Nanobody variants against a Pseudomonadota alpha/beta fold hydrolase

The target is an alpha/beta fold hydrolase from Pseudomonadota, and the sequence used may be just one domain of the protein. The site spans a stretch of beta sheet and the loops and helices beside it.

Target sequence: MSTFLYGAHVHANDIRQHYLRYGGHGPALILVPGITSPAITWGFVAERLGEKYDVYVLDVRGRGLSSSGPELAYDAETCAQDVNAFAAALNLGSYALLGHSMGARFALSAAALRP

Starting nanobody (VHH, 118 residues): EVQLQASGGGLVQPGGSLRLSCAASGITVSDYEISWYRQAPGKQREVVATIFSGGGTFYQDSVEGRFTISRDMAKNTVYLQMNSLKPEDTAVYFCNARIRDDREADYWGQGTQVTVSS

Computed backbone of the complex, before any changes:
């Protein structure tokens, strides 16, 4: 049975961030893909994780269905702030971060910047 | 037995308003994450709005500023006030009650049709 719940946009850190949610139960987990991987390409992994976790897969700025354009900043700190702002906008009290490639750098920076 | 009864749908002109109700029995709405979802024919289900057990709210970008989710504890009911309705809001609307840490706590109501057409 699919664990996909929905996709949505949320305004956070001054951009529209797109994400996909899987599972809906268990510990919250935010997946931060690498800059070449939009959220949708994580579907098989997210489906399996959704069997045990409440999974949120982000489109990093400039990718997938999240905001993009030459006027935006794309430095690692800004992308890390996206992750933290996303979690706040979704009222996620506690959550784990999982990143791949450059997404791992953003996830680690987001954890280090959390207040 | 847990039951969620969604009502308040109907036909309305663009720019109009509707108020959806999700009346709950068998649970206390303030203990749950209560969400409104919608699904149009041939499209995937999407979240519209959520009210969390602590009272915080979340709105999908396309409805923020136009829709308001609220709850009435005395009536054990969650509402979705929908203003400035557009044709793209046309869908069957469903309510869901969920507790993240309890896989057995995941309940769906029957849908109510909202149609926005001139």
């Amino acid at each position: 049975m699919s664990t996909f719940l929905y996709g949505a946009h949320v305004h956070a850190n001054d951009i529209r961030q797109h994400y996909l949610r899987y599972g809906g139960h268990g510990p919250a987990l935010i997946l931060v893909p690498g800059i070449t991987s939009p959220a949708i390409t994580w579907g098989f992994v997210a489906e399996r994780l959704g069997e045990k976790y409440d999974v949120y897969v982000l489109d990093v700025r400039g990718r997938g269905l999240s905001s993009s354009g030459p006027e935006l900043a794309y430095d690692a700190e800004t992308c890390a702030q996206d992750v933290n702002a996303f979690a706040a906008a979704l009222n996620l009290g506690s959550y784990a971060l999982l990143g791949h490639s450059m997404g791992a750098r953003f996830a680690l920076s987001a954890a280090a910047l959390r207040p | 037995e847990v039951q969620l009864q969604a009502s308040g749908g109907g036909l309305v002109q663009p720019g109009g308003s509707l108020r959806l109700s999700c009346a709950a029995s068998g649970i206390t709405v303030s203990d749950y994450e209560i969400s409104w979802y919608r699904q149009a024919p041939g499209k995937q289900r999407e979240v519209v709005a959520t009210i969390f057990s602590g009272g915080g709210t979340f709105y999908q970008d396309s409805v923020e500023g136009r829709f308001t989710i609220s709850r009435d504890m005395a009536k054990n009911t969650v509402y979705l006030q929908m203003n400035s309705l557009k044709p793209e809001d046309t869908a069957v609307y469903f309510c869901n009650a969920r507790i993240r840490d309890d896989r057995e706590a995941d309940y769906w109501g029957q849908g109510t049709q909202v149609t926005v057409s001139s």

None of these binders has been made or assayed, so every structure and binding effect is a prediction. Numbering runs sequentially along each chain, without an antibody scheme.

At the start, the binder's framework and CDR2 lie against target strand residues such as Y6, H9, V10 and R16, and reach L90 and N91. Binder E33 in CDR1 pairs with target R21, while CDR3 gathers around the target's G24–G26 loop and D54. Each variant is built on and compared with the reference, meaning the best design so far.

1. The R103->V variant is predicted to be a worse binder than the reference. In CDR3, R103 rests on target H25 and hydrogen bonds to the backbone of target E51 and K52. Valine is short and has no side-chain donor, so losing those bonds is a plausible cause, though the variant cannot be placed reliably enough to tell. The starting design remains the reference.

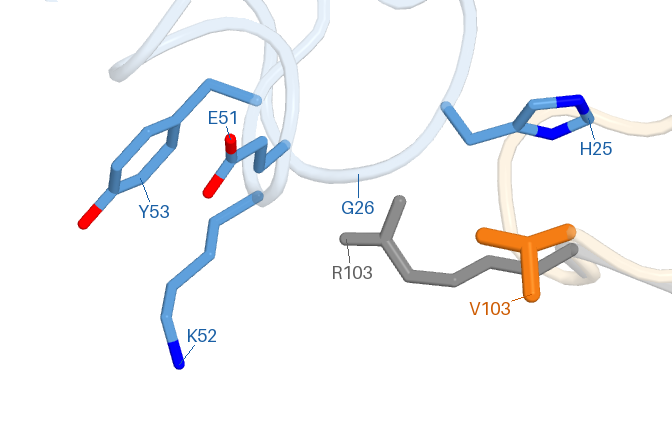
R103->V overlaid on the earlier pose near target H25, E51 and K52, with the old side chain gray, the new one orange and target residues blue. Each close-up shows one of several predicted models, with close polar atoms joined by dashes; the text goes by what most predictions agree on, which may be fewer bonds.

2. In the F58->A variant, modelled binding is stronger than in the reference. The CDR2 phenylalanine lies against target V10 and L90, whereas alanine meets target Y19 in a shifted pose. A backbone hydrogen bond to target H9 passes from binder D61 to Y59, D61 bonds to H9 in another way, and binder E64 reaches target R16. Binder Y37 leaves target Y6, and binder F52 leaves target N91. Removing the ring may let the binder settle better along the strand. This variant becomes the reference.

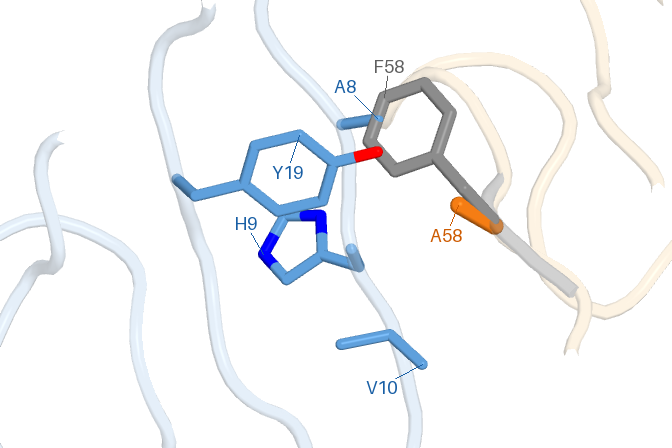
F58->A near target H9, V10 and Y19, with the old binder overlaid on the new pose.

3. On this prediction, A58->E with R100->S would make binding much weaker. In the reference, A58 touches target Y19. R100 in CDR3 forms a salt bridge with target D54, lies against target H25 and A28, and hydrogen bonds to the backbone of target G26 and L92. The variant has no dependable pose. Serine lacks arginine's reach and charge, and glutamate brings a charge to a largely nonpolar spot, so either could be responsible. Neither is kept.

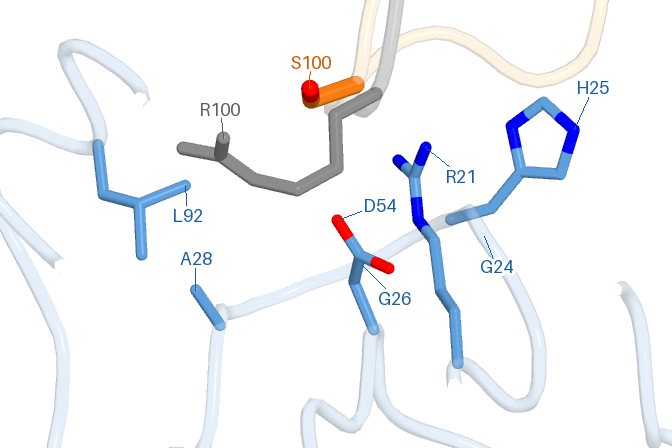
R100->S overlaid on the earlier pose, among target H25, G26, A28, D54 and L92.

4. With Y59->D and D101->E, predicted affinity for the target improves. Position 59 in CDR2 keeps its backbone hydrogen bond to target H9, and the aspartate adds a salt bridge to target R16. Position 101 in CDR3 stays peripheral, grazing target G26 before and L92 after. In the framework, Q60 now meets target Y6 and D61 pairs backbone to backbone with target G7. The binder gives up the contacts of A58 with Y19, D61 with H9 and E64 with R16. The new charge pair is the likeliest explanation, but the substitutions are not tested separately. Both enter the reference.

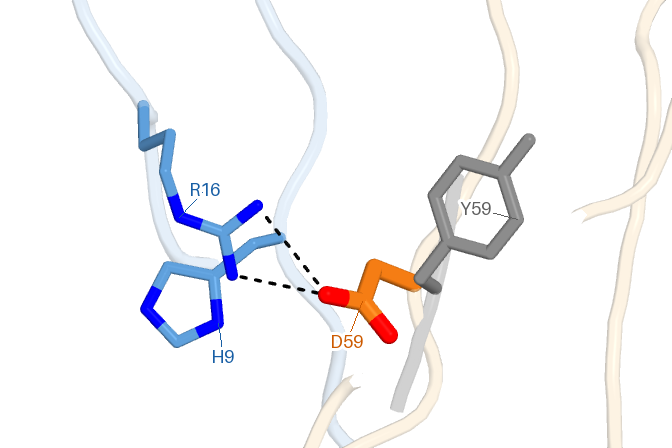
Y59->D beside target H9 and R16.

5. R103->P leaves predicted binding essentially where it is. Proline makes no lasting contact in place of the arginine's packing on target H25, and binder R100 also loses touch with H25. In this reference R103 no longer bonds to target E51 and K52, which may be why replacing it costs less than in variant 1. The reference is unchanged.

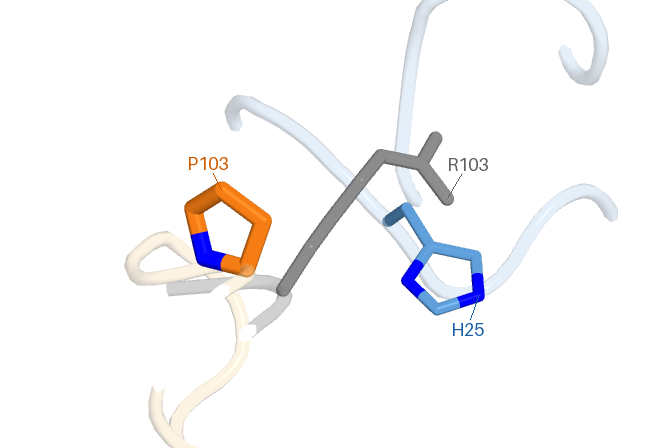
R103->P beside target H25.

6. One would expect the variant with G54->M and D59->N to bind more weakly than the reference. In CDR2, glycine only brushes target A89 and N91, while methionine packs against N91. Asparagine at 59 preserves the backbone bond to target H9 but, being neutral, loses the salt bridge to target R16. Binder E64 returns to R16, while Q60 and D61 lose contacts along target Y6, G7 and A8. The result fits a useful negative charge at 59, although the methionine may contribute. Both are dropped.

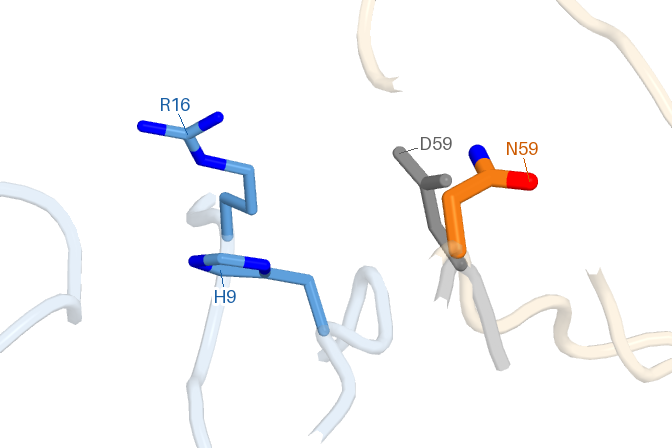
D59->N beside target H9 and R16.

7. The F52->Q variant is computed to be about as good a binder as the reference. Glutamine at this CDR2 position still lies against target L90, but the pose moves. Binder E33 gains a hydrogen bond to target Y6, Q60 trades packing on Y6 for a bond to the target G7 backbone, and A58 meets target Y19. Binder S53 and D61 lose their bonds to target N91 and G7, respectively. These exchanges appear to cancel, and the reference keeps F52.

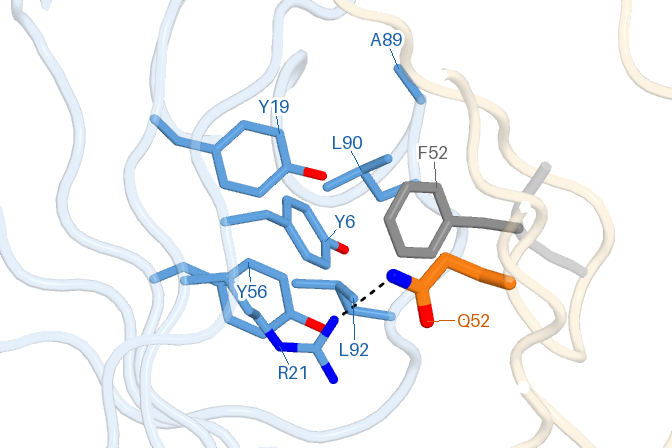
F52->Q among target Y6, Y19, R21 and L90.

8. In the F52->Y variant, predicted binding is far weaker than in the reference. The ring stays on target L90, and its added hydroxyl hydrogen bonds to target Y6 and Y19. Binder A58 reaches Y19 and the R100 backbone bonds to target H25, while binder D61 loses a bond to the target A8 backbone. These contacts do not explain so large a drop. A hydroxyl on a rigid ring may be awkward to bury where flexible glutamine can adjust. The substitution is discarded.

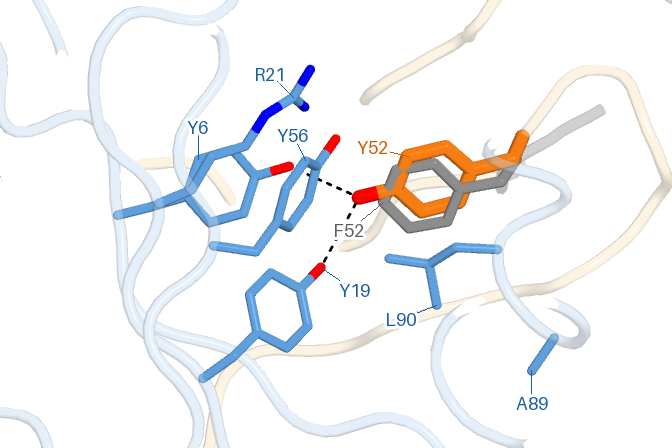
F52->Y among target Y6, Y19, Y56 and L90.

9. On this prediction, R100->V would weaken binding sharply. Valine still touches target D54 but cannot form the salt bridge. The backbone bond to target G26 and the packing on target H25, A28 and L92 disappear too. Elsewhere, binder A58 gains target Y19 and binder D61 loses its bond to target A8. This single substitution shows the importance of R100, probably through both length and charge, and suggests that its loss could account for variant 3. R100 stays.

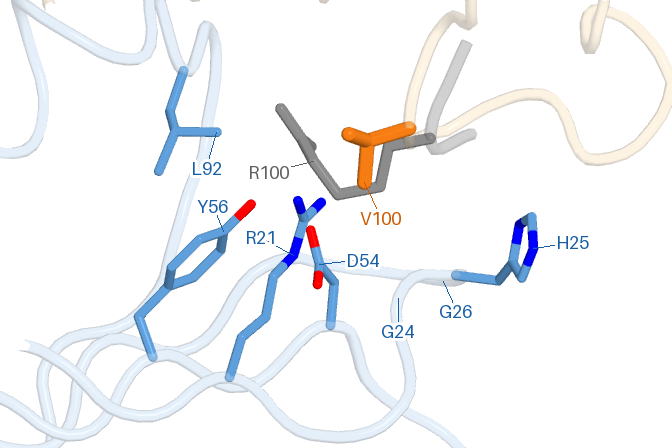
R100->V near target H25, G26, D54 and L92.

10. With E33->R, predicted affinity falls steeply. The CDR1 glutamate forms a salt bridge with target R21, and the arginine variant yields no trustworthy binding arrangement. Reversing the charge presumably turns an attraction into a repulsion. The reference stands.

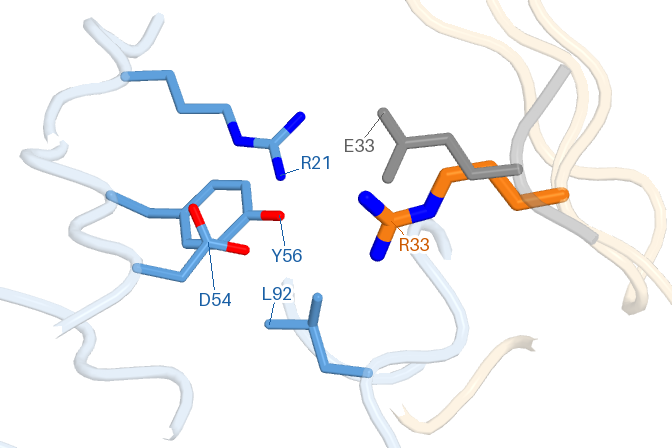
E33->R near target R21, D54, Y56 and L92.

11. G54->Y moves predicted binding very little. Where glycine hardly reaches target A89 and N91, tyrosine hydrogen bonds to the A89 backbone and lies on L90 and N91. Binder I99 and D106 also gain hydrogen bonds to target H25. The position evidently has room for a large side chain, but the extra contacts bring no clear benefit, and they do not show why. G54 is retained.

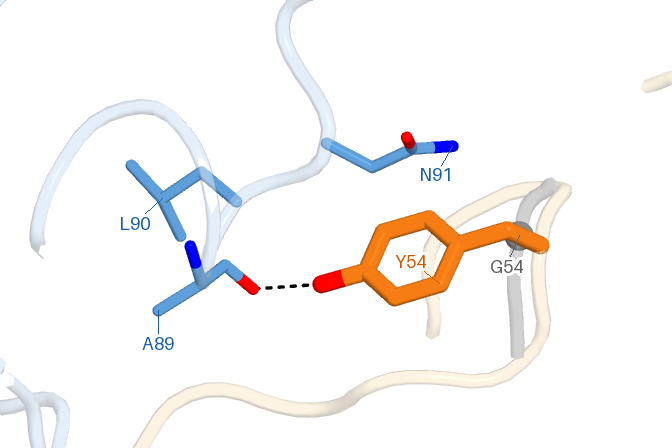
G54->Y near target A89, L90 and N91, with the old binder overlaid on the new pose.

12. One would expect the variant with G56->A and A58->F to bind less tightly than the reference. G56 in CDR2 has a backbone hydrogen bond with target A89, whereas alanine holds no consistent contact. At 58, an alanine that skims target A8, H9 and Y19 gives way to a ring on V10 and L90. The pose shifts, and binder D61 returns to target H9 and R16 in place of D59, while binder S53 loses target N91. This resembles the starting arrangement and, with variant 2, points to the ring, though A56 cannot be cleared. Neither is carried forward.

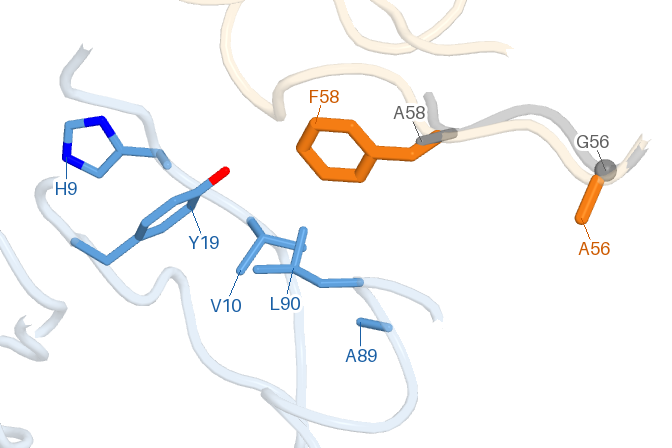
G56->A and A58->F near target H9, V10, A89 and L90, with the old binder overlaid on the new pose.

13. The F52->V variant is predicted to be a poorer binder than the reference. Valine still packs against target L90, binder A58 gains target Y19, and the backbones of binder I99 and R100 bond to target H25. No lost contact accounts for the decline. A short, branched side chain may fill this space less well than phenylalanine or glutamine. F52 stays.

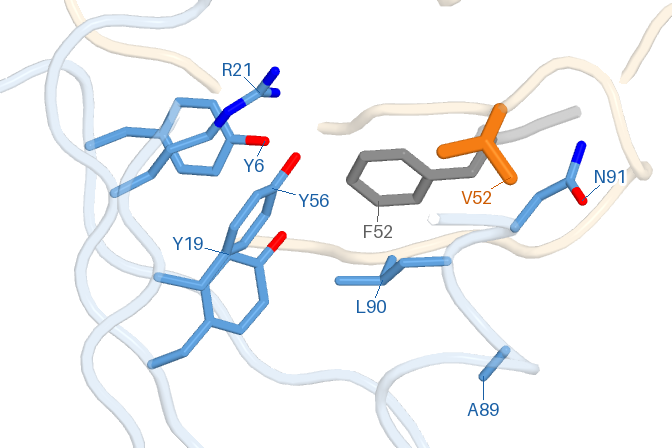
F52->V among target Y6, Y19, A89 and L90.

14. In the variant with S53->G and R103->K, modelled binding is about as strong as in the reference. Glycine gives up the CDR2 serine's hydrogen bond to target N91 and only just reaches that residue. Lysine rests on target H25 as arginine does. Binder A58 gains target Y19 and D61 bonds to target H9, while Q60 leaves target Y6. Neither original side chain seems essential, unless the effects offset each other. The reference is unchanged.

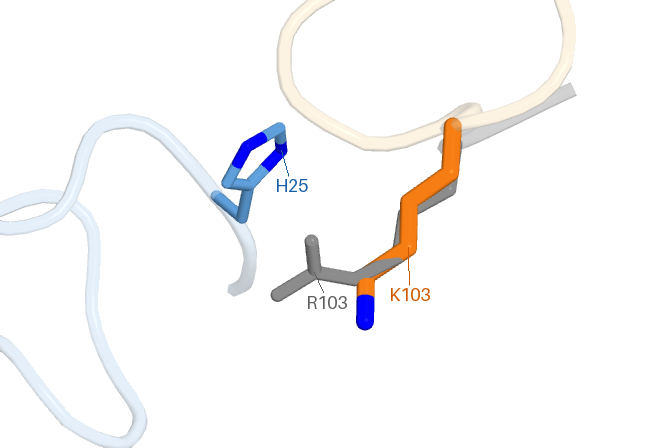
R103->K beside target H25.

15. On this prediction, E33->W would make little difference to binding. The salt bridge to target R21 goes, and tryptophan packs against target L90 and L92 instead. Binder R100 loses some packing on target H25 and D54. Hydrophobic contact apparently compensates, which suggests that variant 10 suffers more from its positive charge than from the missing salt bridge. The reference keeps E33.

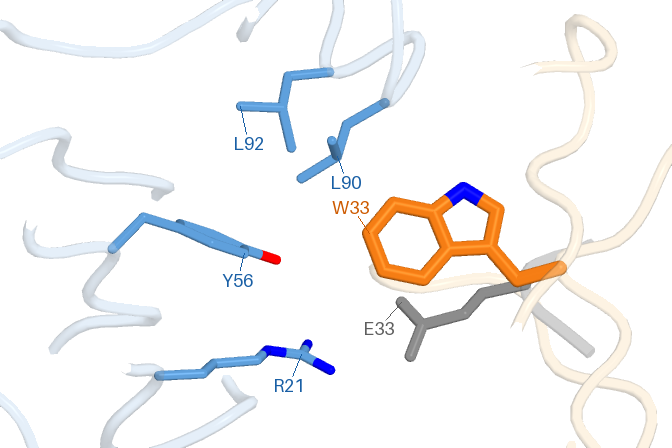
E33->W near target R21, L90 and L92.

16. With G56->V, predicted affinity improves. Valine replaces the glycine's backbone hydrogen bond to target A89 with packing against that residue. Binder Q60 gains target A8, and binder D106 both packs on and hydrogen bonds to target H25. Valine may provide a nonpolar contact that alanine is too short to make, although variant 12 also differs in pose and at position 58. This variant becomes the reference.

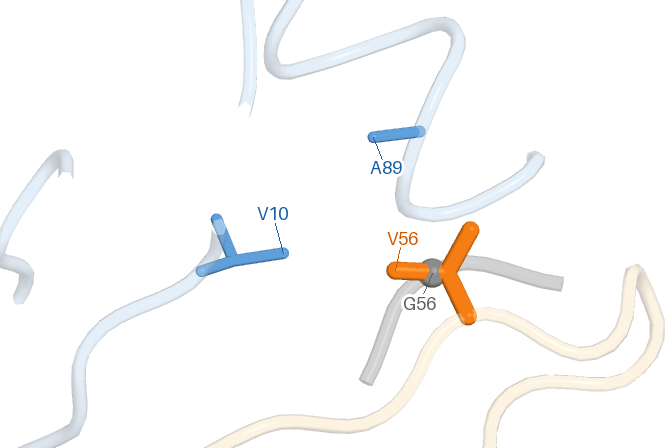
G56->V near target V10 and A89.

The best design overall carries G56->V, F58->A, Y59->D and D101->E. It is predicted to bind far better than the starting nanobody, with moderate confidence in the modelled interface.

Final sequence: EVQLQASGGGLVQPGGSLRLSCAASGITVSDYEISWYRQAPGKQREVVATIFSGGVTADQDSVEGRFTISRDMAKNTVYLQMNSLKPEDTAVYFCNARIREDREADYWGQGTQVTVSS

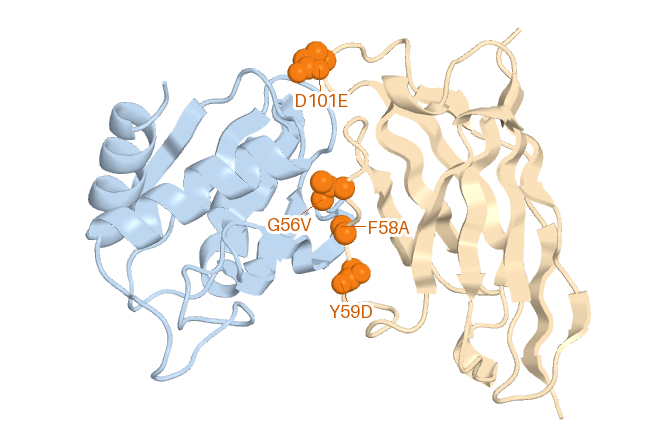
The final complex, with the target pale blue, the binder pale orange and the side chains that differ from the start as orange spheres.

The predictions favor a binder that holds both the target's Y6–H9 strand and its H25–G26 loop. At the loop, they favor arginine at binder position 100, long enough to lie across target H25 and A28 and charged to pair with target D54. Along the strand, they favor a small residue at 58 and, on evidence from paired substitutions, aspartate at 59 facing target R16, with binder Q60 and D61 following the strand. Valine suits position 56 against target A89. Position 52 accepts phenylalanine or glutamine against target L90, and position 33 accepts glutamate for target R21 or tryptophan for target L90 and L92.

Binder positions 53, 54 and 103 look more tolerant in the later pose, and the value of E101 is unresolved. The predictions argue against a short side chain at 100, a positive charge at 33, tyrosine or valine at 52, and phenylalanine at 58. As the tyrosines at 52 and 54 show, added hydrogen bonds alone do not ensure better predicted binding.